Substitutions in a minibinder against a hemerythrin family protein

The target is a hemerythrin family protein from Rhodospirillales: MTLARWSDSLALGVDVIDADHRRLFDAINRLHFLDNADENVPTLANALGDVLDYTRSHFQREEMLMRLAGYPGYAAHCALHRKATEQAAQWEARCLADPTSARVRIFAEALSDWLLAHVQKEDMKLKPYVQRLQEVQSSSPEAA

The starting minibinder: QEETYLETLLKTARSLKNSGEKKAALHYFKAIMRGGNDDEKAAFKQVLEDDDDDFDDFSEDDFQ

In silico complex, binder last:
Amino acid sequence: MTLARWSDSLALGVDVIDADHRRLFDAINRLHFLDNADENVPTLANALGDVLDYTRSHFQREEMLMRLAGYPGYAAHCALHRKATEQAAQWEARCLADPTSARVRIFAEALSDWLLAHVQKEDMKLKPYVQRLQEVQSSSPEAA
Amino acid sequence: QEETYLETLLKTARSLKNSGEKKAALHYFKAIMRGGNDDEKAAFKQVLEDDDDDFDDFSEDDFQ
Repeated sequence: MTLARWSDSLALGVDVIDADHRRLFDAINRLHFLDNADENVPTLANALGDVLDYTRSHFQREEMLMRLAGYPGYAAHCALHRKATEQAAQWEARCLADPTSARVRIFAEALSDWLLAHVQKEDMKLKPYVQRLQEVQSSSPEAA
Repeated sequence: QEETYLETLLKTARSLKNSGEKKAALHYFKAIMRGGNDDEKAAFKQVLEDDDDDFDDFSEDDFQ
């Protein structure tokens, strides 16, 4: 089965965030297709670790956007990020302790499903607030 | 032999560090800190006290 992929219907309209989501879908896809025959421990560790590191930095950028946009669901959305980060870290540790391609594929599928649902259901709630923020910034451009 | 989760991860991380795969080793060390339960994290802290050579190439920021 094909994992979830970026599509323009997922766009929030903030280049940095939309690029983050696109890169995360791509990285999770590469993780899923990491073959046992080609897999080695350094390659697996780097692929998993880089996804976790990028996810954490992406959440920080998205949470900053939520604050700037005055998103009233900020606290609940941050809690979803913290729970996902914690669960992903536990899966990463399991994959590194017992690196079978079945385990890695299950993890990648779970991450992909979570990311798609999170973007569609939770991140899209940000869209009207982002649009208002962008309109305000257009009416009051930076003095410099 | 039945190894704990922490013992398994540490064995591999040390092997990676000793073979020059420092980025991969760091990811293993980070996985312990991020994904361990309270007992595993406490055991890991004891390892840090007993053999800090595992971490002499890494900074505190590396573990964020």

All structures and binding outcomes here are computed rather than measured.

Q: Binder Leu9 touches target Leu96 and Ala97, binder Glu21 touches target Pro42, and binder Arg34 forms a salt bridge with target Asp53. Does changing Leu9 to Gln, Glu21 to Leu and Arg34 to Ala tighten predicted binding?

A: No; predicted binding is far weaker, and the variant cannot be placed reliably. Losing a hydrophobic contact and a charge pair could explain this, but no substitution is isolated.

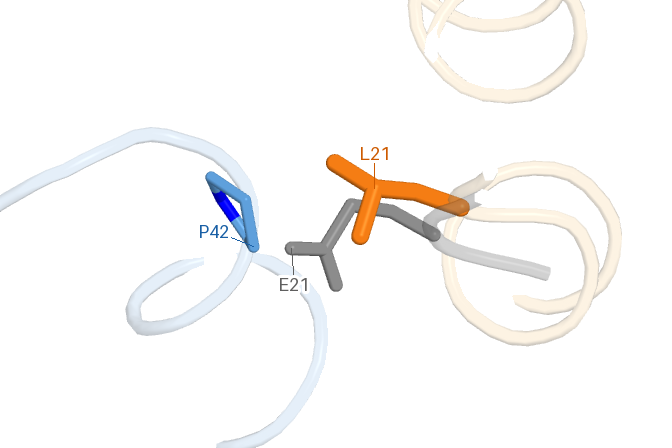
Binder Glu21 to Leu is overlaid on the earlier pose, with the old side chain gray, the new one orange and target Pro42 blue. Dashes in these pictures mark polar contacts in a single prediction; some don't hold up in repeat predictions, and the text doesn't count them.

Q: Starting from those same contacts, is changing binder Leu9 to His, Glu21 to Gly and Arg34 to Val good or bad for binding?

A: Bad, by prediction, and the pose is uncertain. Again, a more polar residue replaces leucine, and nothing at position 34 can pair with target Asp53.

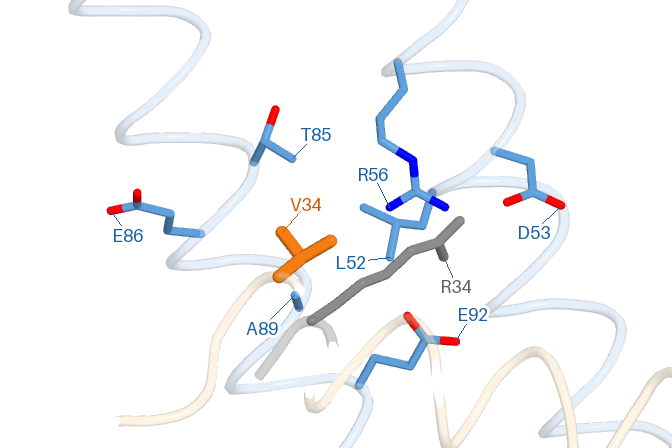
Binder Arg34 to Val appears with target Leu52, Asp53, Arg56 and Glu92.

Q: Binder Ala24 touches target Pro42 and has a backbone hydrogen bond with target Asn46; binder Ala31 touches target Glu92. How do Ala24 to Met and Ala31 to Asp affect the bound state?

A: The modelled complex is greatly destabilised, with no dependable arrangement. Methionine may crowd the target, while aspartate may repel its Glu92.

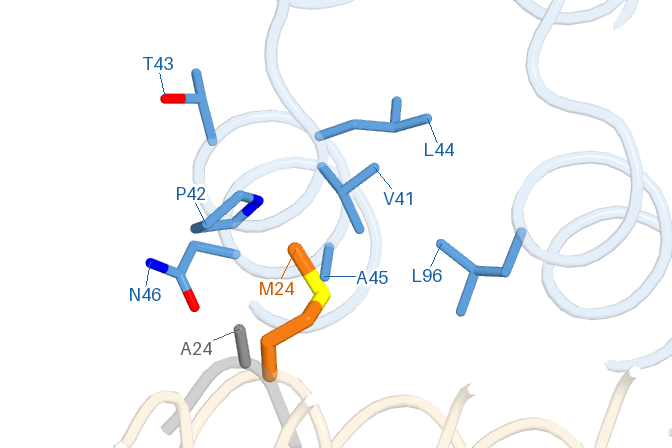
Binder Ala24 to Met is overlaid on the earlier pose near target Pro42, Ala45 and Asn46.

Q: Binder Glu21, in a loop, touches target Pro42; binder Lys23 meets target Asn46 and Asp50. How do Glu21 to His and Lys23 to Arg alter the interaction?

A: The predicted interaction is enhanced, making this the best design so far. Both positions keep their partners, including the salt bridge to target Asp50, so the contacts do not explain the gain.

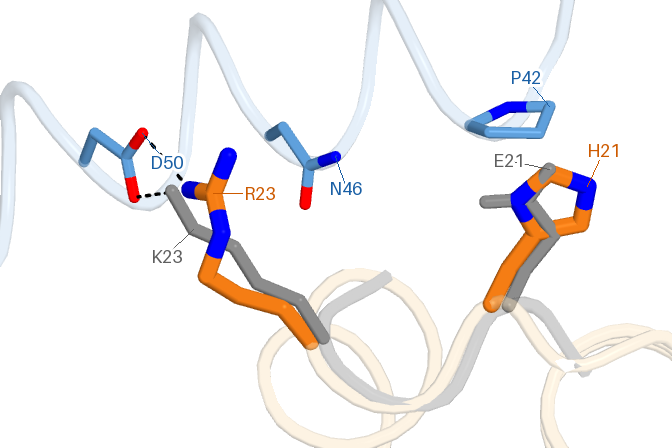
Binder Glu21 to His and Lys23 to Arg appear with target Pro42, Asn46 and Asp50.

Q: Binder Tyr5 touches target Ala93, Arg94 and Ala97; binder Tyr28 touches target Val41, Ala45 and Leu96. Both hydrogen-bond to the target's backbone. Might Tyr5 to Trp with Tyr28 to Asn bind more poorly?

A: Yes, much poorer binding is expected. Trp5 keeps only target Ala93, and Asn28 grazes target Leu96. The lost packing and hydrogen bonds probably outweigh a new contact between binder Arg34 and target Leu52.

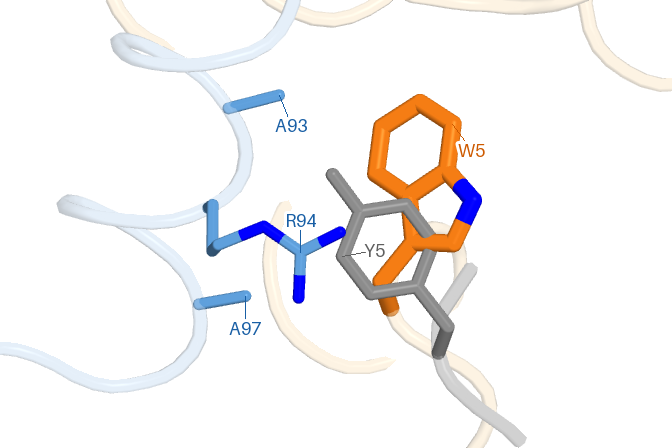
Binder Tyr5 to Trp appears with target Ala93, Arg94 and Ala97.

Q: Binder Thr8 brushes target Ala97, while binder Glu40 has no regular target partner. Does Thr8 to Arg with Glu40 to Pro give better affinity?

A: No, predicted affinity is far poorer, and no reliable pose emerges. Proline may disrupt the binder's third helix, or arginine may suit the nonpolar patch badly.

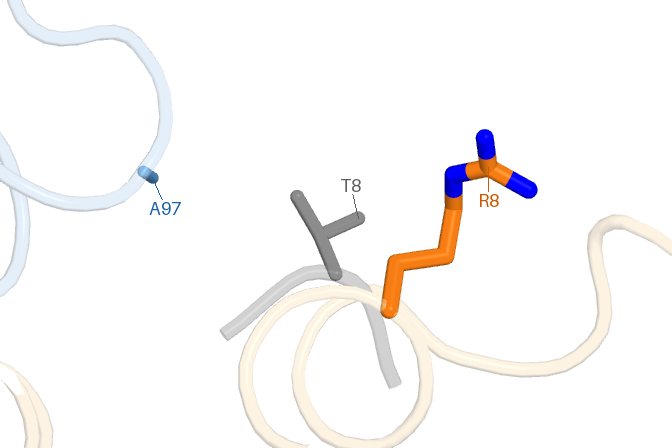
Binder Thr8 to Arg is overlaid on the earlier pose near target Ala97.

Q: Binder Tyr28 spans target Val41, Ala45 and Leu96. Does the Tyr28 to Val variant bind more tightly than the best design so far?

A: No, predicted binding is essentially unchanged, and the variant is set aside. Valine retains only target Leu96, without the hydrogen bond. Elsewhere, binder Arg23 trades packing for a hydrogen bond with target Asn46, binder Arg34 gains target Leu52, and binder Tyr5 loses target Ala97. The aromatic ring seems dispensable.

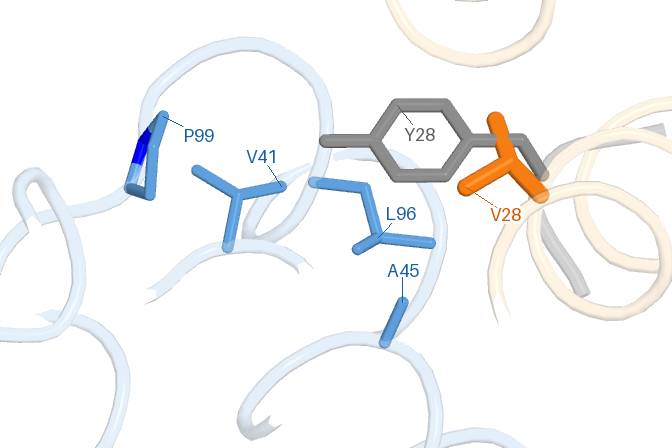
Binder Tyr28 to Val appears with target Val41, Ala45 and Leu96.

Q: Binder His27 touches target Asn46 and Gly49 and hydrogen-bonds to target Asp50. Binder Tyr28 sits as before, and binder Gly35 skims target Ala89, Gln90 and Ala93. Good or bad for binding: His27 to Asn, Tyr28 to Val and Gly35 to Ala?

A: Good, by prediction, and all three carry forward. Asn27 hydrogen-bonds to target Asn46 and lies against target Ala45 and Gly49. Val28 touches target Leu96, and Ala35 makes a backbone hydrogen bond with target Gln90. Binder Leu9 and Arg34 gain target Ala93 and Leu52, respectively. Since valine alone changes little, the benefit probably involves position 27, position 35 or both.

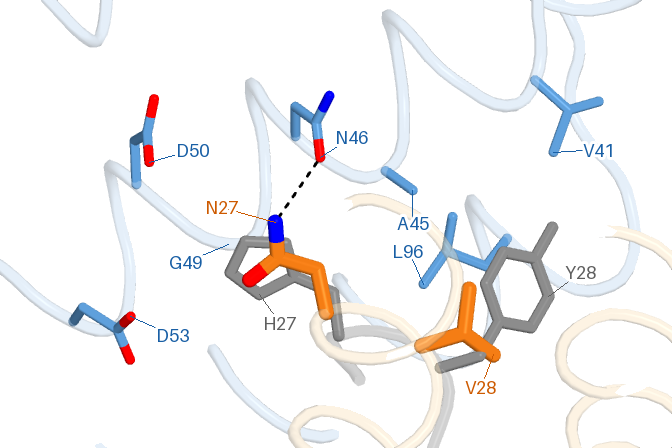
Binder His27 to Asn and Tyr28 to Val appear with target Ala45, Asn46, Gly49 and Leu96.

Q: Binder Thr8 grazes target Ala97, binder Arg34 pairs with target Asp53 and Glu92, and binder Ala35 hydrogen-bonds with target Gln90. How do Thr8 to Leu, Arg34 to Phe and Ala35 to Lys affect the bound state?

A: It is predicted to be strongly destabilised, leaving the contacts uncertain. Phenylalanine cannot replace the salt bridges, although the other substitutions may also hurt.

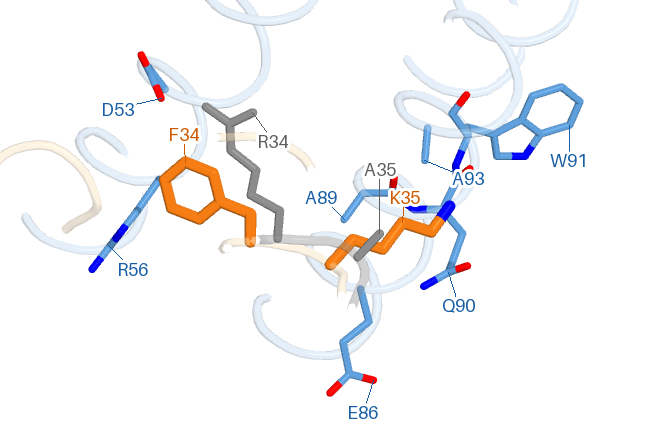
Binder Arg34 to Phe and Ala35 to Lys are overlaid on the earlier pose near target Asp53, Ala89 and Gln90.

Q: Binder Leu6 has no consistent target contact; binder Asn27 meets target Ala45, Asn46 and Gly49. How do Leu6 to Ser and Asn27 to Ser alter the interaction?

A: The computed interaction is sharply diminished, with no clear placement. Serine may be too short to reach target Asn46, or losing Leu6 may loosen the binder's fold.

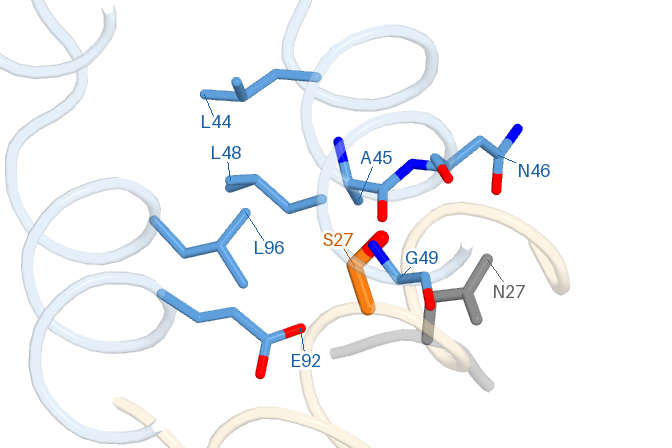
Binder Asn27 to Ser is overlaid on the earlier pose near target Ala45, Asn46 and Gly49.

Q: Binder Tyr5, in the first helix, now rests against target Ala93 and Arg94. Might the Tyr5 to Ile variant bind more poorly?

A: No; it is expected to bind better, and it is kept. Ile5 touches target Ala93 and Ala97, although binder Asn27 loses target Ala45. A compact hydrophobic side chain probably fits these alanines better than a ring does.

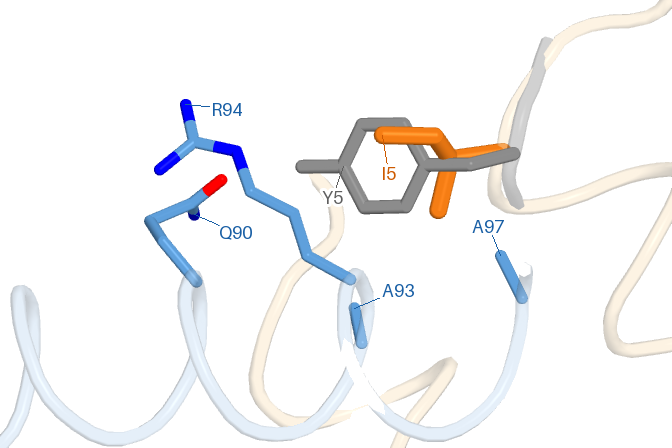
Binder Tyr5 to Ile appears with target Ala93, Arg94 and Ala97.

Q: Binder Ala31 touches target Glu92, and binder Ala35 hydrogen-bonds with target Gln90. Does Ala31 to Lys with Ala35 to Gly improve affinity?

A: No, computed affinity is much poorer, and the pose is unresolved. Despite the opposite charge nearby, lysine may lack room; glycine may also make the helix less stable.

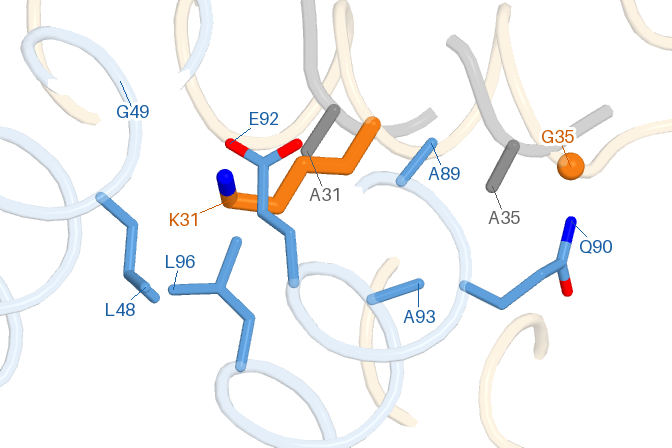
Binder Ala31 to Lys and Ala35 to Gly are overlaid on the earlier pose near target Gln90 and Glu92.

Q: Binder Arg23 engages target Asn46 and Asp50, while binder Ala24 meets target Pro42 and Asn46. Does the variant with Arg23 to Lys and Ala24 to Asp bind more tightly?

A: No; modelled binding is far weaker, without a trustworthy pose. Lysine makes the same salt bridge in the starting design, so burying aspartate's charge is the likelier cause.

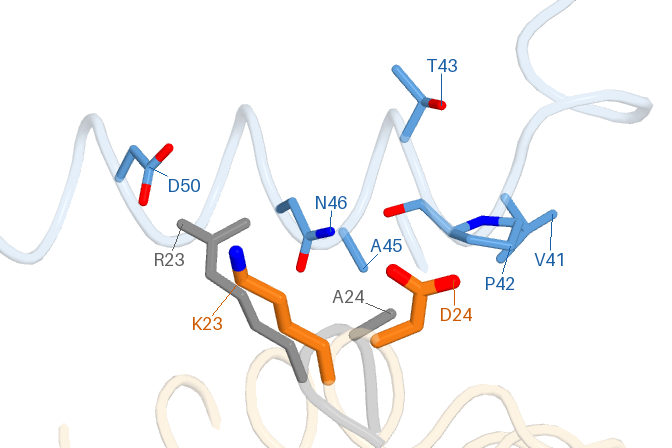
Binder Arg23 to Lys and Ala24 to Asp are overlaid on the earlier pose near target Pro42, Asn46 and Asp50.

Q: Binder Ala31 lies against target Glu92. Good or bad for binding: Ala31 to Asp alone?

A: Very bad, according to the prediction, which finds no convincing placement. This substitution is enough by itself, plausibly through crowding and repulsion between the two acidic side chains.

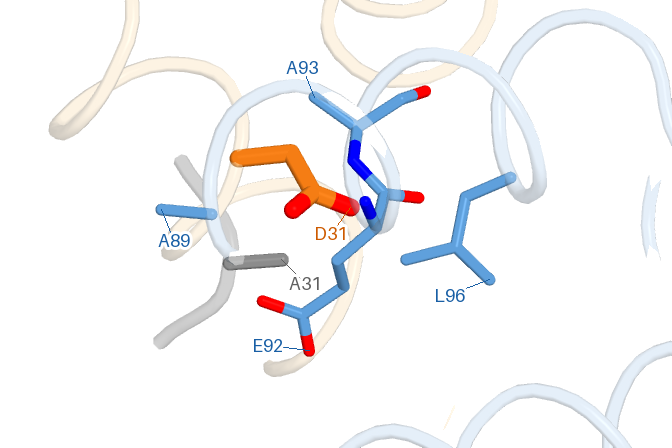
Binder Ala31 to Asp is overlaid on the earlier pose near target Glu92, Ala93 and Leu96.

Q: Binder Ala13 and Leu48, in the first and third helices, make no lasting target contact. How do Ala13 to Gly and Leu48 to Val affect the bound state?

A: The modelled bound state is stabilised, and both are kept. Neither new residue engages the target, though binder Asn27 regains target Ala45. The helices may settle differently, but the contacts offer little explanation.

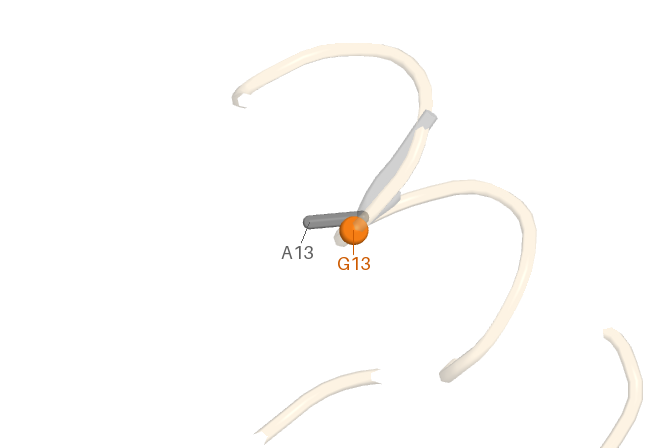
Binder Ala13 to Gly appears with no target residue close enough to draw.

Q: Binder Ala24 sits against target Pro42 and has its backbone hydrogen bond with target Asn46. How does Ala24 to Leu alter the interaction?

A: The predicted interaction is greatly diminished, and the placement becomes unreliable. Leucine adds bulk without charge, suggesting limited space, which also fits the methionine and aspartate variants.

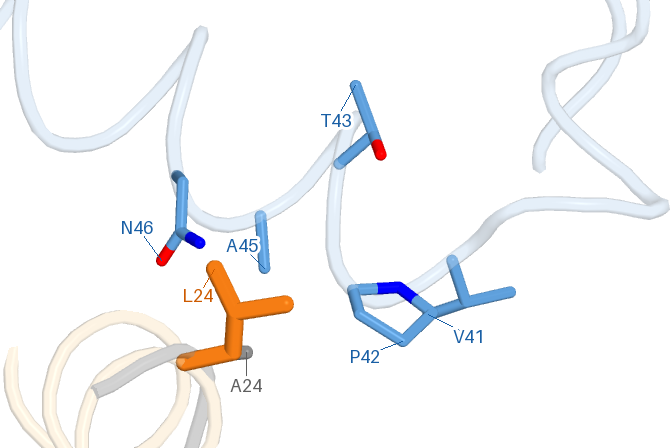
Binder Ala24 to Leu is overlaid on the earlier pose near target Pro42, Ala45 and Asn46.

Q: The binder's terminal Gln64 has a backbone hydrogen bond with target Arg56. Might the Gln64 to Asn variant bind more poorly?

A: No; similar binding is expected, and Gln64 stays. Asn64 only brushes target Arg56, so that hydrogen bond probably contributes little.

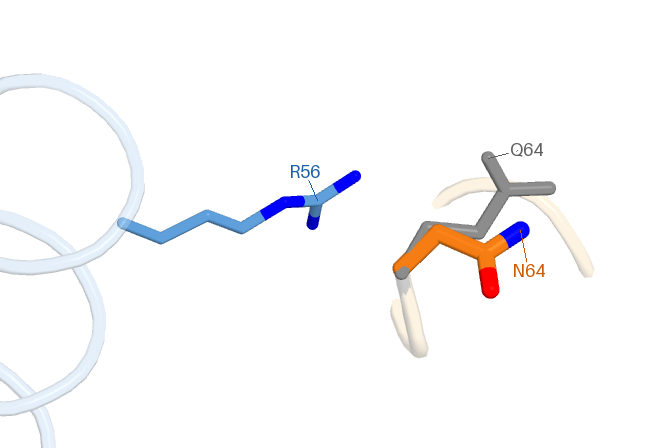
Binder Gln64 to Asn appears with target Arg56.

Q: Binder Leu6 lacks a regular target partner, binder Lys30 pairs with target Asp53, and binder Gln64 meets target Arg56. Do Leu6 to Tyr, Lys30 to Arg and Gln64 to Asn give better affinity?

A: No, predicted affinity is about equal, and none is kept. Tyr6 gains no partner, Asn64 grazes target Arg56, and Arg30 preserves the salt bridge, suggesting that either positive side chain serves.

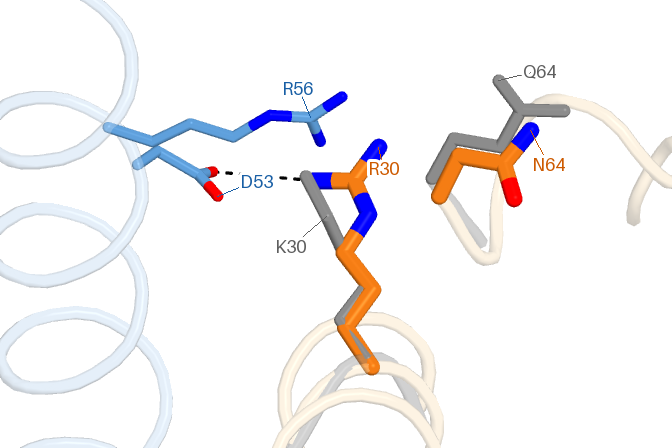
Binder Lys30 to Arg and Gln64 to Asn appear with target Asp53 and Arg56.

Q: Binder Ala35 has a backbone hydrogen bond with target Gln90. Does the Ala35 to Asp variant bind more tightly than the best design so far?

A: No; predicted binding is far weaker, with no dependable pose. Aspartate may be too large, or too costly to strip of water, this close to the target's helix.

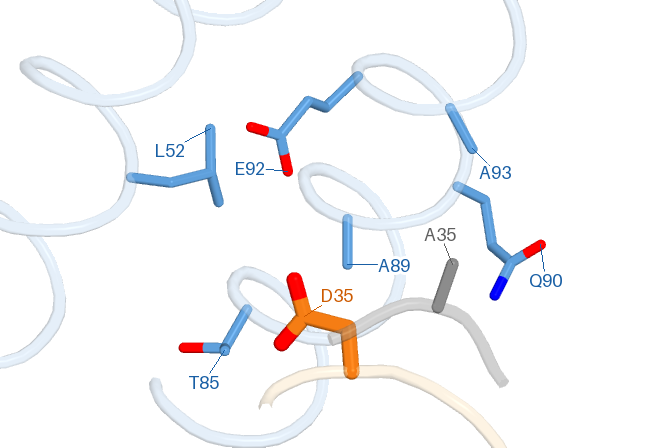
Binder Ala35 to Asp is overlaid on the earlier pose near target Ala89, Gln90 and Glu92.

The best design overall carries Tyr5 to Ile, Ala13 to Gly, Glu21 to His, Lys23 to Arg, His27 to Asn, Tyr28 to Val, Gly35 to Ala and Leu48 to Val. Its interface is modelled with confidence, and it is predicted to bind far better than the starting design.

Its sequence: QEETILETLLKTGRSLKNSGHKRAALNVFKAIMRAGNDDEKAAFKQVVEDDDDDFDDFSEDDFQ

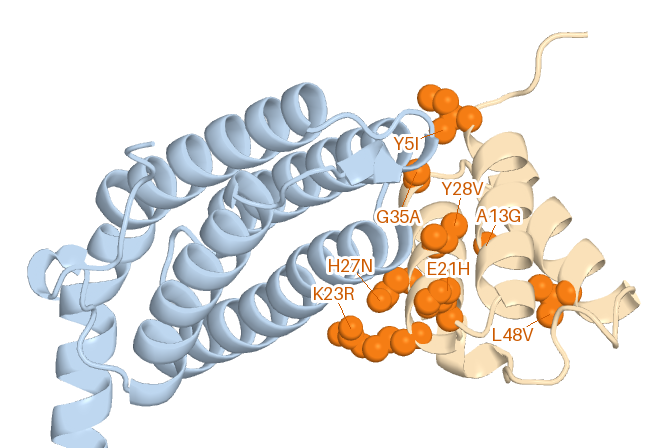
The final complex shows the target in pale blue and the binder in pale orange, with side chains that differ from the start as orange spheres.

Against this target, the predictions favor aliphatic side chains over the patch formed by its Ala93, Leu96 and Ala97, supplied here by binder Ile5, Leu9 and Val28. They also favor positive charges along the binder's second helix: Arg23 facing target Asp50, Lys or Arg at 30 facing target Asp53, and Arg34 reaching target Asp53 and Glu92. Binder Asn27 supplies a hydrogen bond to target Asn46, and binder His21 rests on target Pro42. Support for these charged and polar choices comes only from combined substitutions.

Most consistently, the predictions favor alanine at binder positions 24, 31 and 35, beside target Pro42, Glu92 and Gln90, respectively. They argue against bulk or charge at these three sites and, less directly, against removing binder Arg34 or placing proline in the binder's third helix.